# Side-chain swaps in a minibinder against a Microbotryum DUF952 domain-containing protein

The starting design was a 63-residue, three-helix minibinder set against a DUF952 domain-containing protein from Microbotryum. All structures and binding outcomes described here were computed, and none was measured in an assay.

Target sequence: MLKSLMGLFSKASSSAGASSSAPPTYVYKLVTHPTVNQRYAFPIPIPASHEFAISELDAKASGDGFIHLSMADQVQGTLERFFPQDQIVTLLKVDFGRLAGFKVVKWEKASNGQEYPHLYAVSLEGEYIDSFRELARGDEGRQPWAEVIEKARREGWLQH

Starting design: PPLLTDRQIFDLAENLYEAMKDGRITAGDVAEHWREMPPEEREILLEILALYRIIKAIREAAQ

Structure prediction before any mutation:
Amino acid sequence: MLKSLMGLFSKASSSAGASSSAPPTYVYKLVTHPTVNQRYAFPIPIPASHEFAISELDAKASGDGFIHLSMADQVQGTLERFFPQDQIVTLLKVDFGRLAGFKVVKWEKASNGQEYPHLYAVSLEGEYIDSFRELARGDEGRQPWAEVIEKARREGWLQH
Amino acid sequence: PPLLTDRQIFDLAENLYEAMKDGRITAGDVAEHWREMPPEEREILLEILALYRIIKAIREAAQ
Repeated sequence: MLKSLMGLFSKASSSAGASSSAPPTYVYKLVTHPTVNQRYAFPIPIPASHEFAISELDAKASGDGFIHLSMADQVQGTLERFFPQDQIVTLLKVDFGRLAGFKVVKWEKASNGQEYPHLYAVSLEGEYIDSFRELARGDEGRQPWAEVIEKARREGWLQH
Repeated sequence: PPLLTDRQIFDLAENLYEAMKDGRITAGDVAEHWREMPPEEREILLEILALYRIIKAIREAAQ
């Protein structure tokens, strides 16, 4: 249905400003967990219309009002830097090809010198979420994030 | 039901603004694709272009 319209926007779907070789298949969004009585901060299954808004952390960290996303190889560092005390964080796996066809994603340097995908939008809708994974640290939160991430990678869920 | 939501139309207008600013989409591209669009797609594109003009005006006035 919309062939010609989306054909036009296929020219816009590349990562703006990036000089890297190929775009990723997936990008990732970290979502904090509420209290024990609310296992997830979103409905399951995630409705296509569900909105993951700019969080307080996004606004505070960015100053620019965009949603922070991570490449597969950036997820561990983001967890260690921003979620060092969290026992559980949920990771949303986002279909980059579809996302970039509709929304503006820019690759911008963070303070650590690495380029991260930044979503310049007020929300990320459920229609872009491929799947999600609860990242839970054992040993009362003493298990390193590195072990949790390596498991997700070995199981084939955390993909580029 | 509508082919695209209001959110999707607005998102496309923002995307068009950035793409045209960066030269990734040209006026020629828009004209070329317009010729191939059935009426319902042309109607959506006109909505996108109306929002595009508003976004452009606001952002360029803020410079």

The binder met two parts of the target. Its helices and connecting loops gathered around the target's N-terminal segment, including the hydrophobic L2, L5, L8 and F9. Its first helix also lay across target F102, K103 and V104, with salt bridges to target K103, K106, E51 and E125.

Each mutant was built on, and compared with, the template, meaning the best design up to that point. All swaps are in the binder.

## R7S

Carrying R7S, the binder was predicted to bind far worse than the template. Binder R7, in the first helix, had formed salt bridges with target E51 and E125. With serine, the complex could not be modelled reliably. Losing a positive charge beside these acidic residues was a plausible cause, and the swap was dropped.

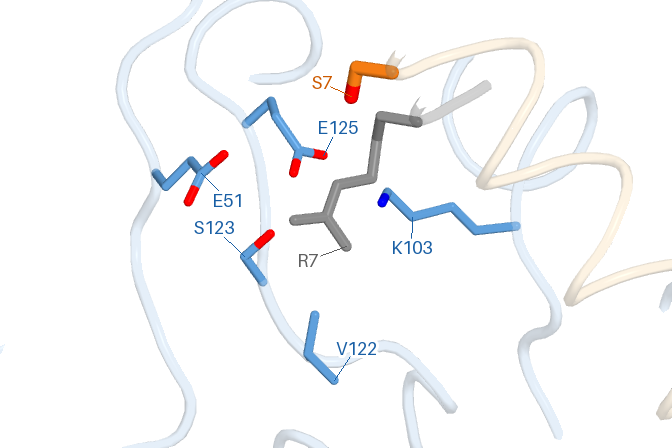
R7S near target E51, K103 and E125, with the old side chain in gray, the new one in orange and target residues in blue. Dashes in these pictures mark polar contacts in a single prediction; the description keeps to bonds found in a majority of the models.

## R24N

The R24N mutant was predicted to bind better and became the template. Binder R24, in the loop after the first helix, had hydrogen-bonded to the backbone of target A12, whereas asparagine only grazed target K11 and A12. Removing a positive charge near that lysine may have helped, but the contacts did not explain the gain.

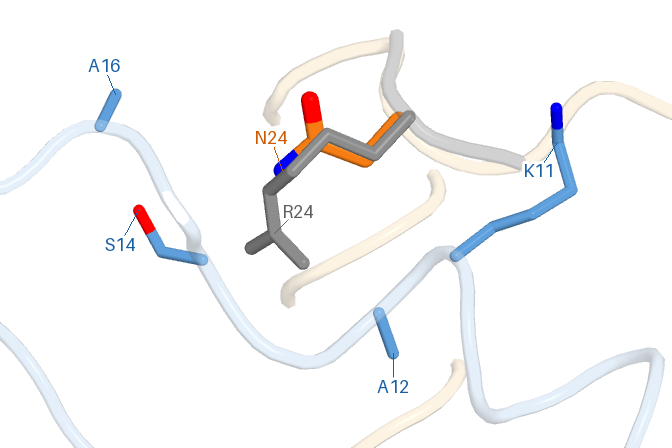
R24N beside target K11, A12, S14 and A16.

## A31P

A31P was predicted to be highly detrimental to binding and was discarded. Neither residue at this second-helix position kept in touch with the target. Nearby, however, binder V30 lost its contact with target L8, and binder H33 lost its hydrogen bond to the L8 backbone. Proline lacks the amide hydrogen that a helix needs, so it probably distorted the support for these residues.

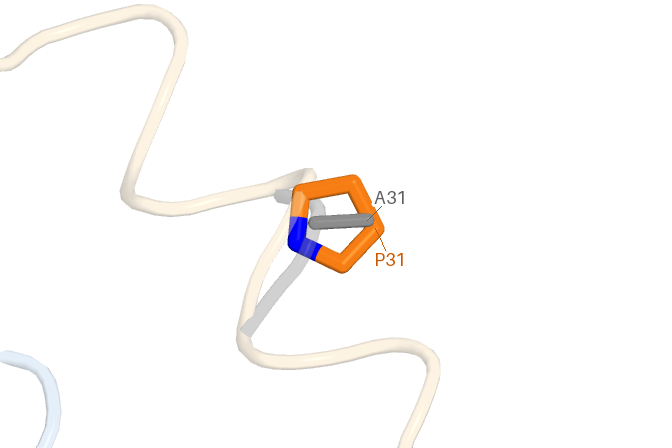
A31P, with no target residue close enough to be drawn.

## E18I

On this prediction, E18I left binding about the same, so the template stood. Binder E18, in the first helix, had rested against target V104 and formed a salt bridge with target K106. Isoleucine kept the V104 contact, and binder D22 took over the pairing with K106, which may have offset the loss. Binder N15 exchanged its hydrogen bonds to the target backbone at A100 and G101 for one at F102.

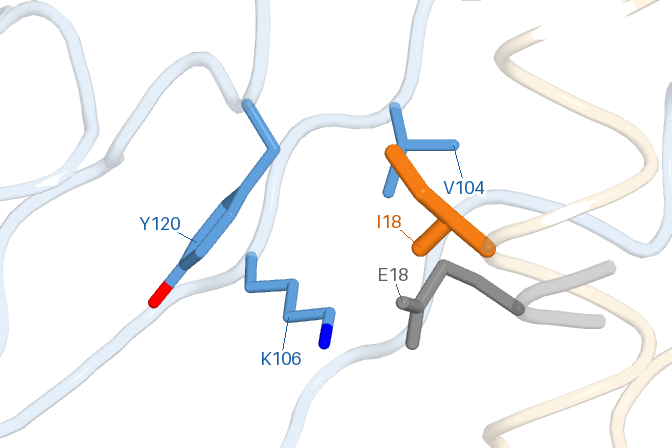
E18I beside target V104, K106 and Y120.

## H33V

With H33V, the binder was expected to bind far worse, and the swap was rejected. Binder H33, in the second helix, had lain over target G7 and L8 and hydrogen-bonded to the L8 backbone. The mutant had no dependable placement on the target. Valine is shorter, has no side-chain hydrogen-bonding group and is less suited to helices, any of which could have contributed.

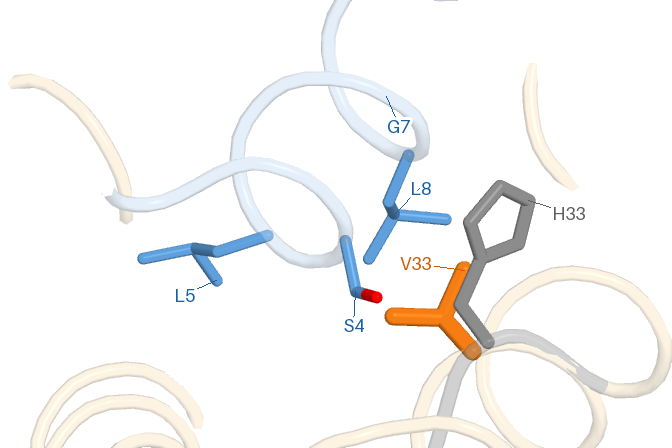
H33V near target S4, L5, G7 and L8, with the mutant laid onto the template's pose.

## L3E+N15F

The L3E+N15F mutant showed neither gain nor loss in predicted binding and was not kept. Binder position 3, in the opening loop, touched target L2 as either residue. In the first helix, phenylalanine gave up the hydrogen bonds of N15 to the target backbone at A100 and G101, but spread over target F9, A12, S13 and F102 to V104. Binder Q8 also lost its hydrogen bond to target E127. Wider nonpolar contact may have balanced the polar losses, although the two swaps were not separated.

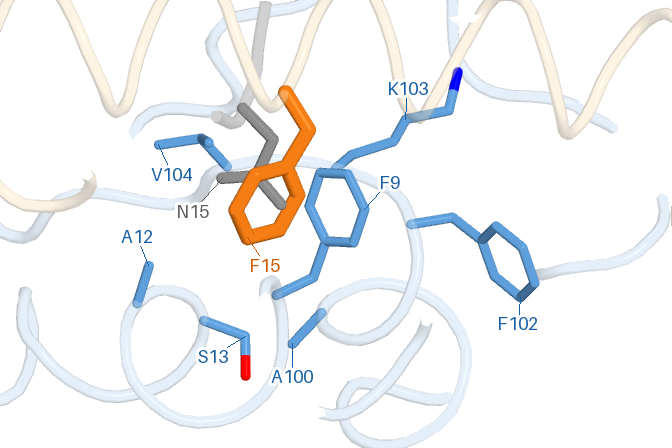
N15F among target F9, A12, S13, F102, K103 and V104.

## Q8L+E18S

Q8L+E18S was predicted to be strongly detrimental and was dropped. Both positions lay in the first helix. Leucine still touched target F102 but could not reproduce the hydrogen bond from binder Q8 to target E127. Serine scarcely reached target V104 and K106, although binder D22 again paired with the lysine. A nonpolar group beside a carboxylate, or too little bulk over V104, could have been responsible.

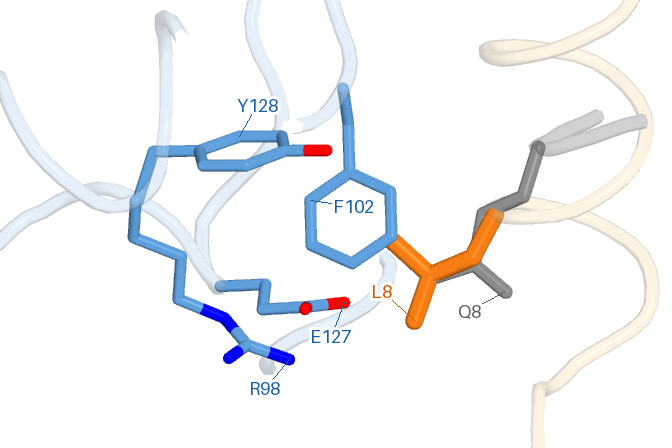
Q8L beside target R98, F102, E127 and Y128.

## N24E

By this prediction, N24E weakened binding, and asparagine was retained. Both side chains only brushed target K11 and A12 from the loop, so glutamate found no salt bridge with the lysine. Further away, binder N15 lost contact with target A100, G101 and F102. The local contacts did not show why asparagine fared better than either charged residue.

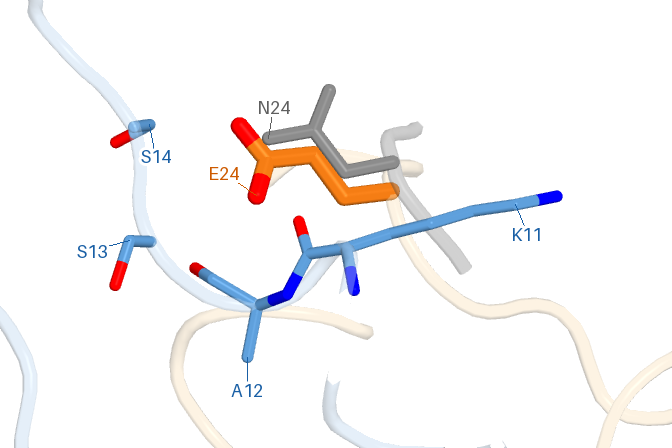
N24E near target K11, A12, S13 and S14.

## N15D

Carrying N15D, the binder was computed to bind far worse, and the template was unchanged. Binder N15 had sat against target F9 and F102 while hydrogen-bonding to the target backbone. No convincing complex emerged with aspartate. Since phenylalanine had been tolerated here alongside L3E, the likely problem was a negative charge among aromatic rings and backbone carbonyls.

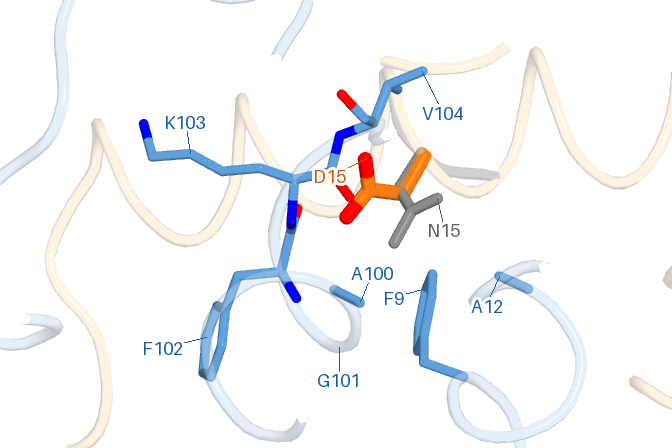
N15D near target F9, A100, G101, F102 and V104, with the mutant laid onto the template's pose.

## E14D+L16M

The E14D+L16M mutant was predicted to bind worse and was set aside. In the first helix, shortening binder E14 removed its faint contact with target V104, while methionine kept the contact of binder L16 with target F9. Between them, binder N15 lost its hold on target A100, G101 and F102. These conservative swaps may have shifted the helix, but neither could be blamed alone.

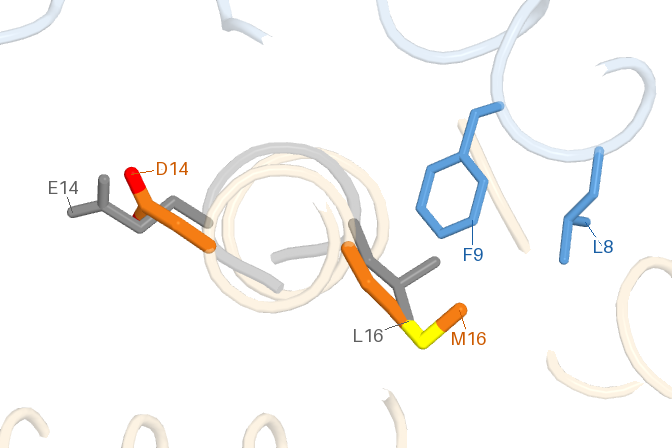
The E14D+L16M mutant, shown with target L8 and F9.

## D11S+E14D

D11S+E14D was expected to harm binding severely and was not adopted. Binder D11, in the first helix, had formed a salt bridge with target K103, though it also lay near the like-charged target E125. Binder E14 had been marginal to the interface. The mutant's position on the target was uncertain, and the pairing left open whether the lost charge or the shortened glutamate mattered more.

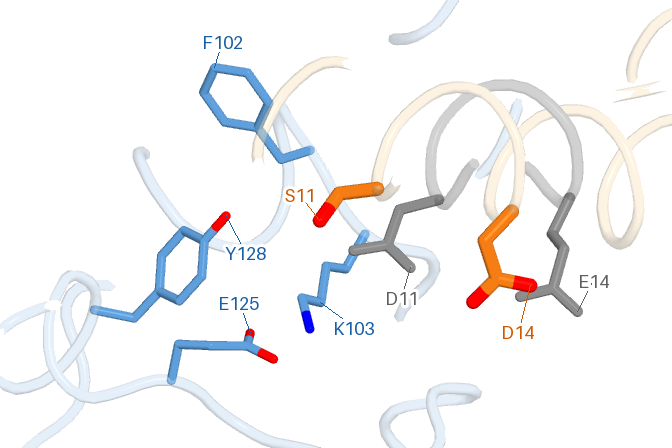
D11S+E14D near target F102, K103, E125 and Y128.

## E41L

On this prediction, E41L made binding weaker, so glutamate stayed. Binder E41, in the third helix, had hydrogen-bonded to the backbone of target K3, S4 and L5. A carboxylate suits the exposed amide groups at the start of a helix, and it probably capped this one. Leucine kept only the contact with target L2, and binder I44 also lost touch with target L5.

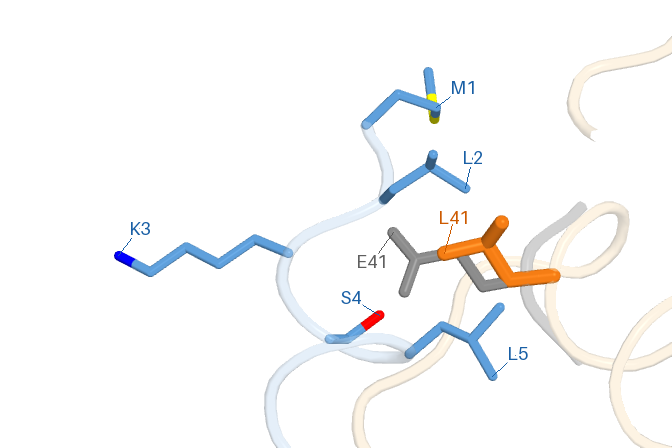
E41L beside target M1, L2, K3, S4 and L5.

## H33G

With H33G, the binder was predicted to bind worse, and the swap was discarded. Glycine made no lasting contact where histidine had covered target G7 and L8, and binder V30 also came away from L8. Together with H33V, this suggested a need for histidine's reach or helical fit. The contacts did not explain why glycine cost less than valine.

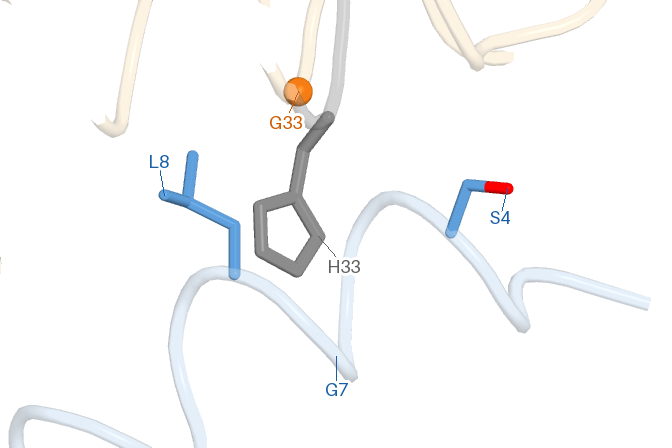
H33G near target S4, G7 and L8.

## D11N

The D11N mutant was computed to bind far worse and was rejected. Asparagine preserved the size of binder D11 but removed the charge that had paired with target K103, and the complex was no longer placed with confidence. As with D11S+E14D, neutralizing this position appeared costly in this template.

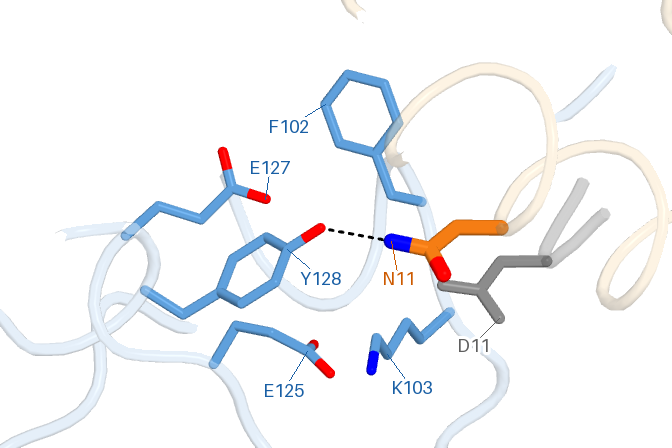
D11N near target F102, K103, E125 and E127.

## I25K+D29Y

I25K+D29Y was predicted to be very damaging to binding and was dropped. In the template, binder I25 reached from its loop to target L8, and binder D29, in the second helix, formed a salt bridge with target K11. No trustworthy arrangement was found for the mutant. Either placing a charge against the leucine or removing the lysine's partner could have accounted for this.

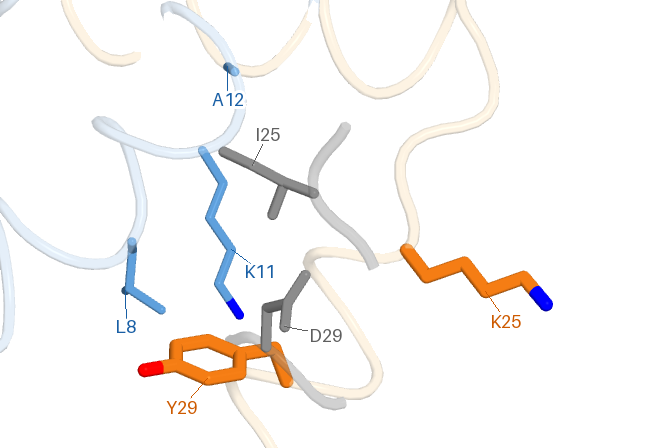
I25K+D29Y near target L8, K11 and A12.

## R7S+D11S

On this prediction, R7S+D11S made binding stronger, and the mutant became the template. Binder S7 gave up the salt bridge to target E51 and only skimmed target E125 and E127. Binder S11 hydrogen-bonded to target K103 without holding a negative charge near E125. Binder E14 gained contact with target A121 and a hydrogen bond to the backbone of target V122, while binder N15 lost its bonds to target A100 and G101.

Each swap had previously appeared in a much poorer mutant. Binder R7 and D11 lay one helical turn apart and may have balanced each other. Removing only the arginine would leave the aspartate unshielded near target E125, and removing only the aspartate would leave the arginine near target K103. Removing both would avoid either repulsion.

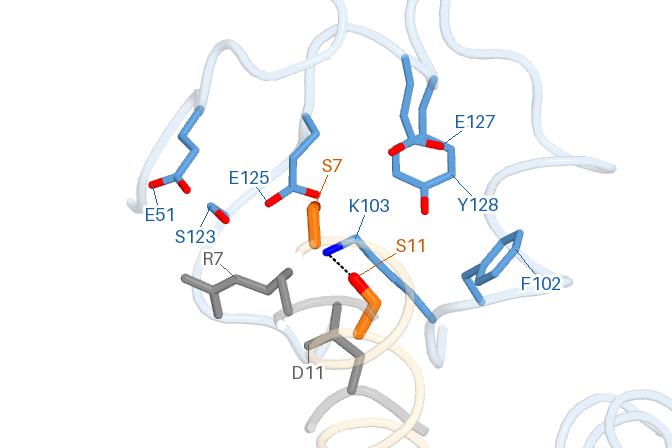
R7S+D11S near target E51, K103, E125 and E127.

## E18I+P38S

Carrying E18I+P38S, the binder was predicted to bind better than the template, and both swaps were kept. Binder E18 now touched target Y120 as well as V104. Isoleucine retained these contacts, offering a nonpolar surface while giving up the salt bridge to target K106. Binder position 38, in the loop before the third helix, made no persistent target contact as either residue. E18I alone had been neutral on an earlier template, so the gain could reflect the new background, P38S or both.

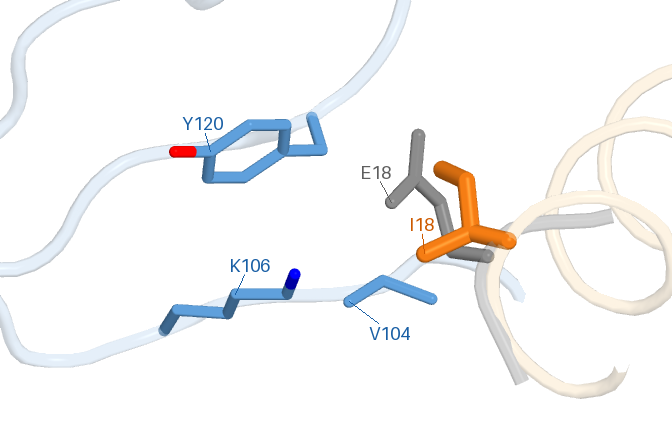
E18I beside target V104, K106 and Y120.

## The final design

The best design overall carried R7S+D11S+E18I+R24N+P38S. It was predicted to bind far better than the starting design, and its interface was modelled with confidence.

Final sequence: PPLLTDSQIFSLAENLYIAMKDGNITAGDVAEHWREMSPEEREILLEILALYRIIKAIREAAQ

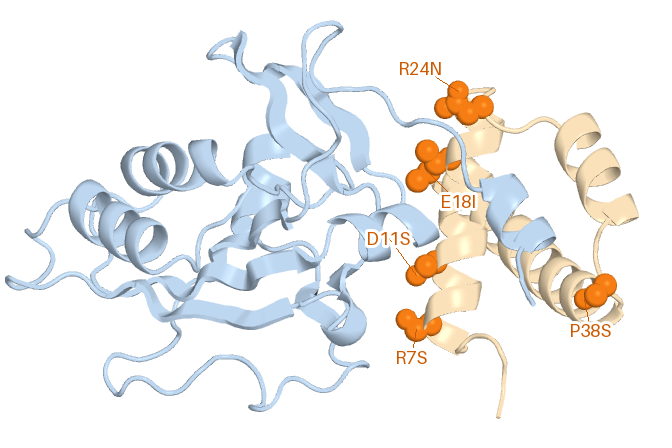
The final complex, with the target in pale blue, the binder in pale orange and the side chains that differ from the start as orange spheres.

## What the predictions favored

Around the target's N-terminal helix, the predictions favored a hydrophobic cradle with a polar cap. Binder M37, I44, L45 and I48 surrounded target L5, binder I25, V30 and H33 covered target L8, and binder L12 and L16 met target F9. Several of these were never varied, so their importance was inferred from structure. Glutamate was preferred over leucine at binder position 41, where it bonded to the target backbone, and histidine over valine or glycine at 33.

Along the binder's first helix, the favored side chains were mostly uncharged: glutamine at 8 by target F102 and E127, serines at both 7 and 11 near target E125 and K103, asparagine at 15 against the aromatic residues, and isoleucine at 18 over target V104 and Y120. Acidic residues remained at binder positions 14 and 22, reaching the backbone of target V122 and the side chain of target K106. At binder loop position 24, asparagine was preferred to arginine or glutamate.

The predictions argued against proline within the binder's second helix, aspartate at 15, the Q8L+E18S, E14D+L16M and I25K+D29Y combinations, and neutralizing only one member of the binder's R7 and D11 pair.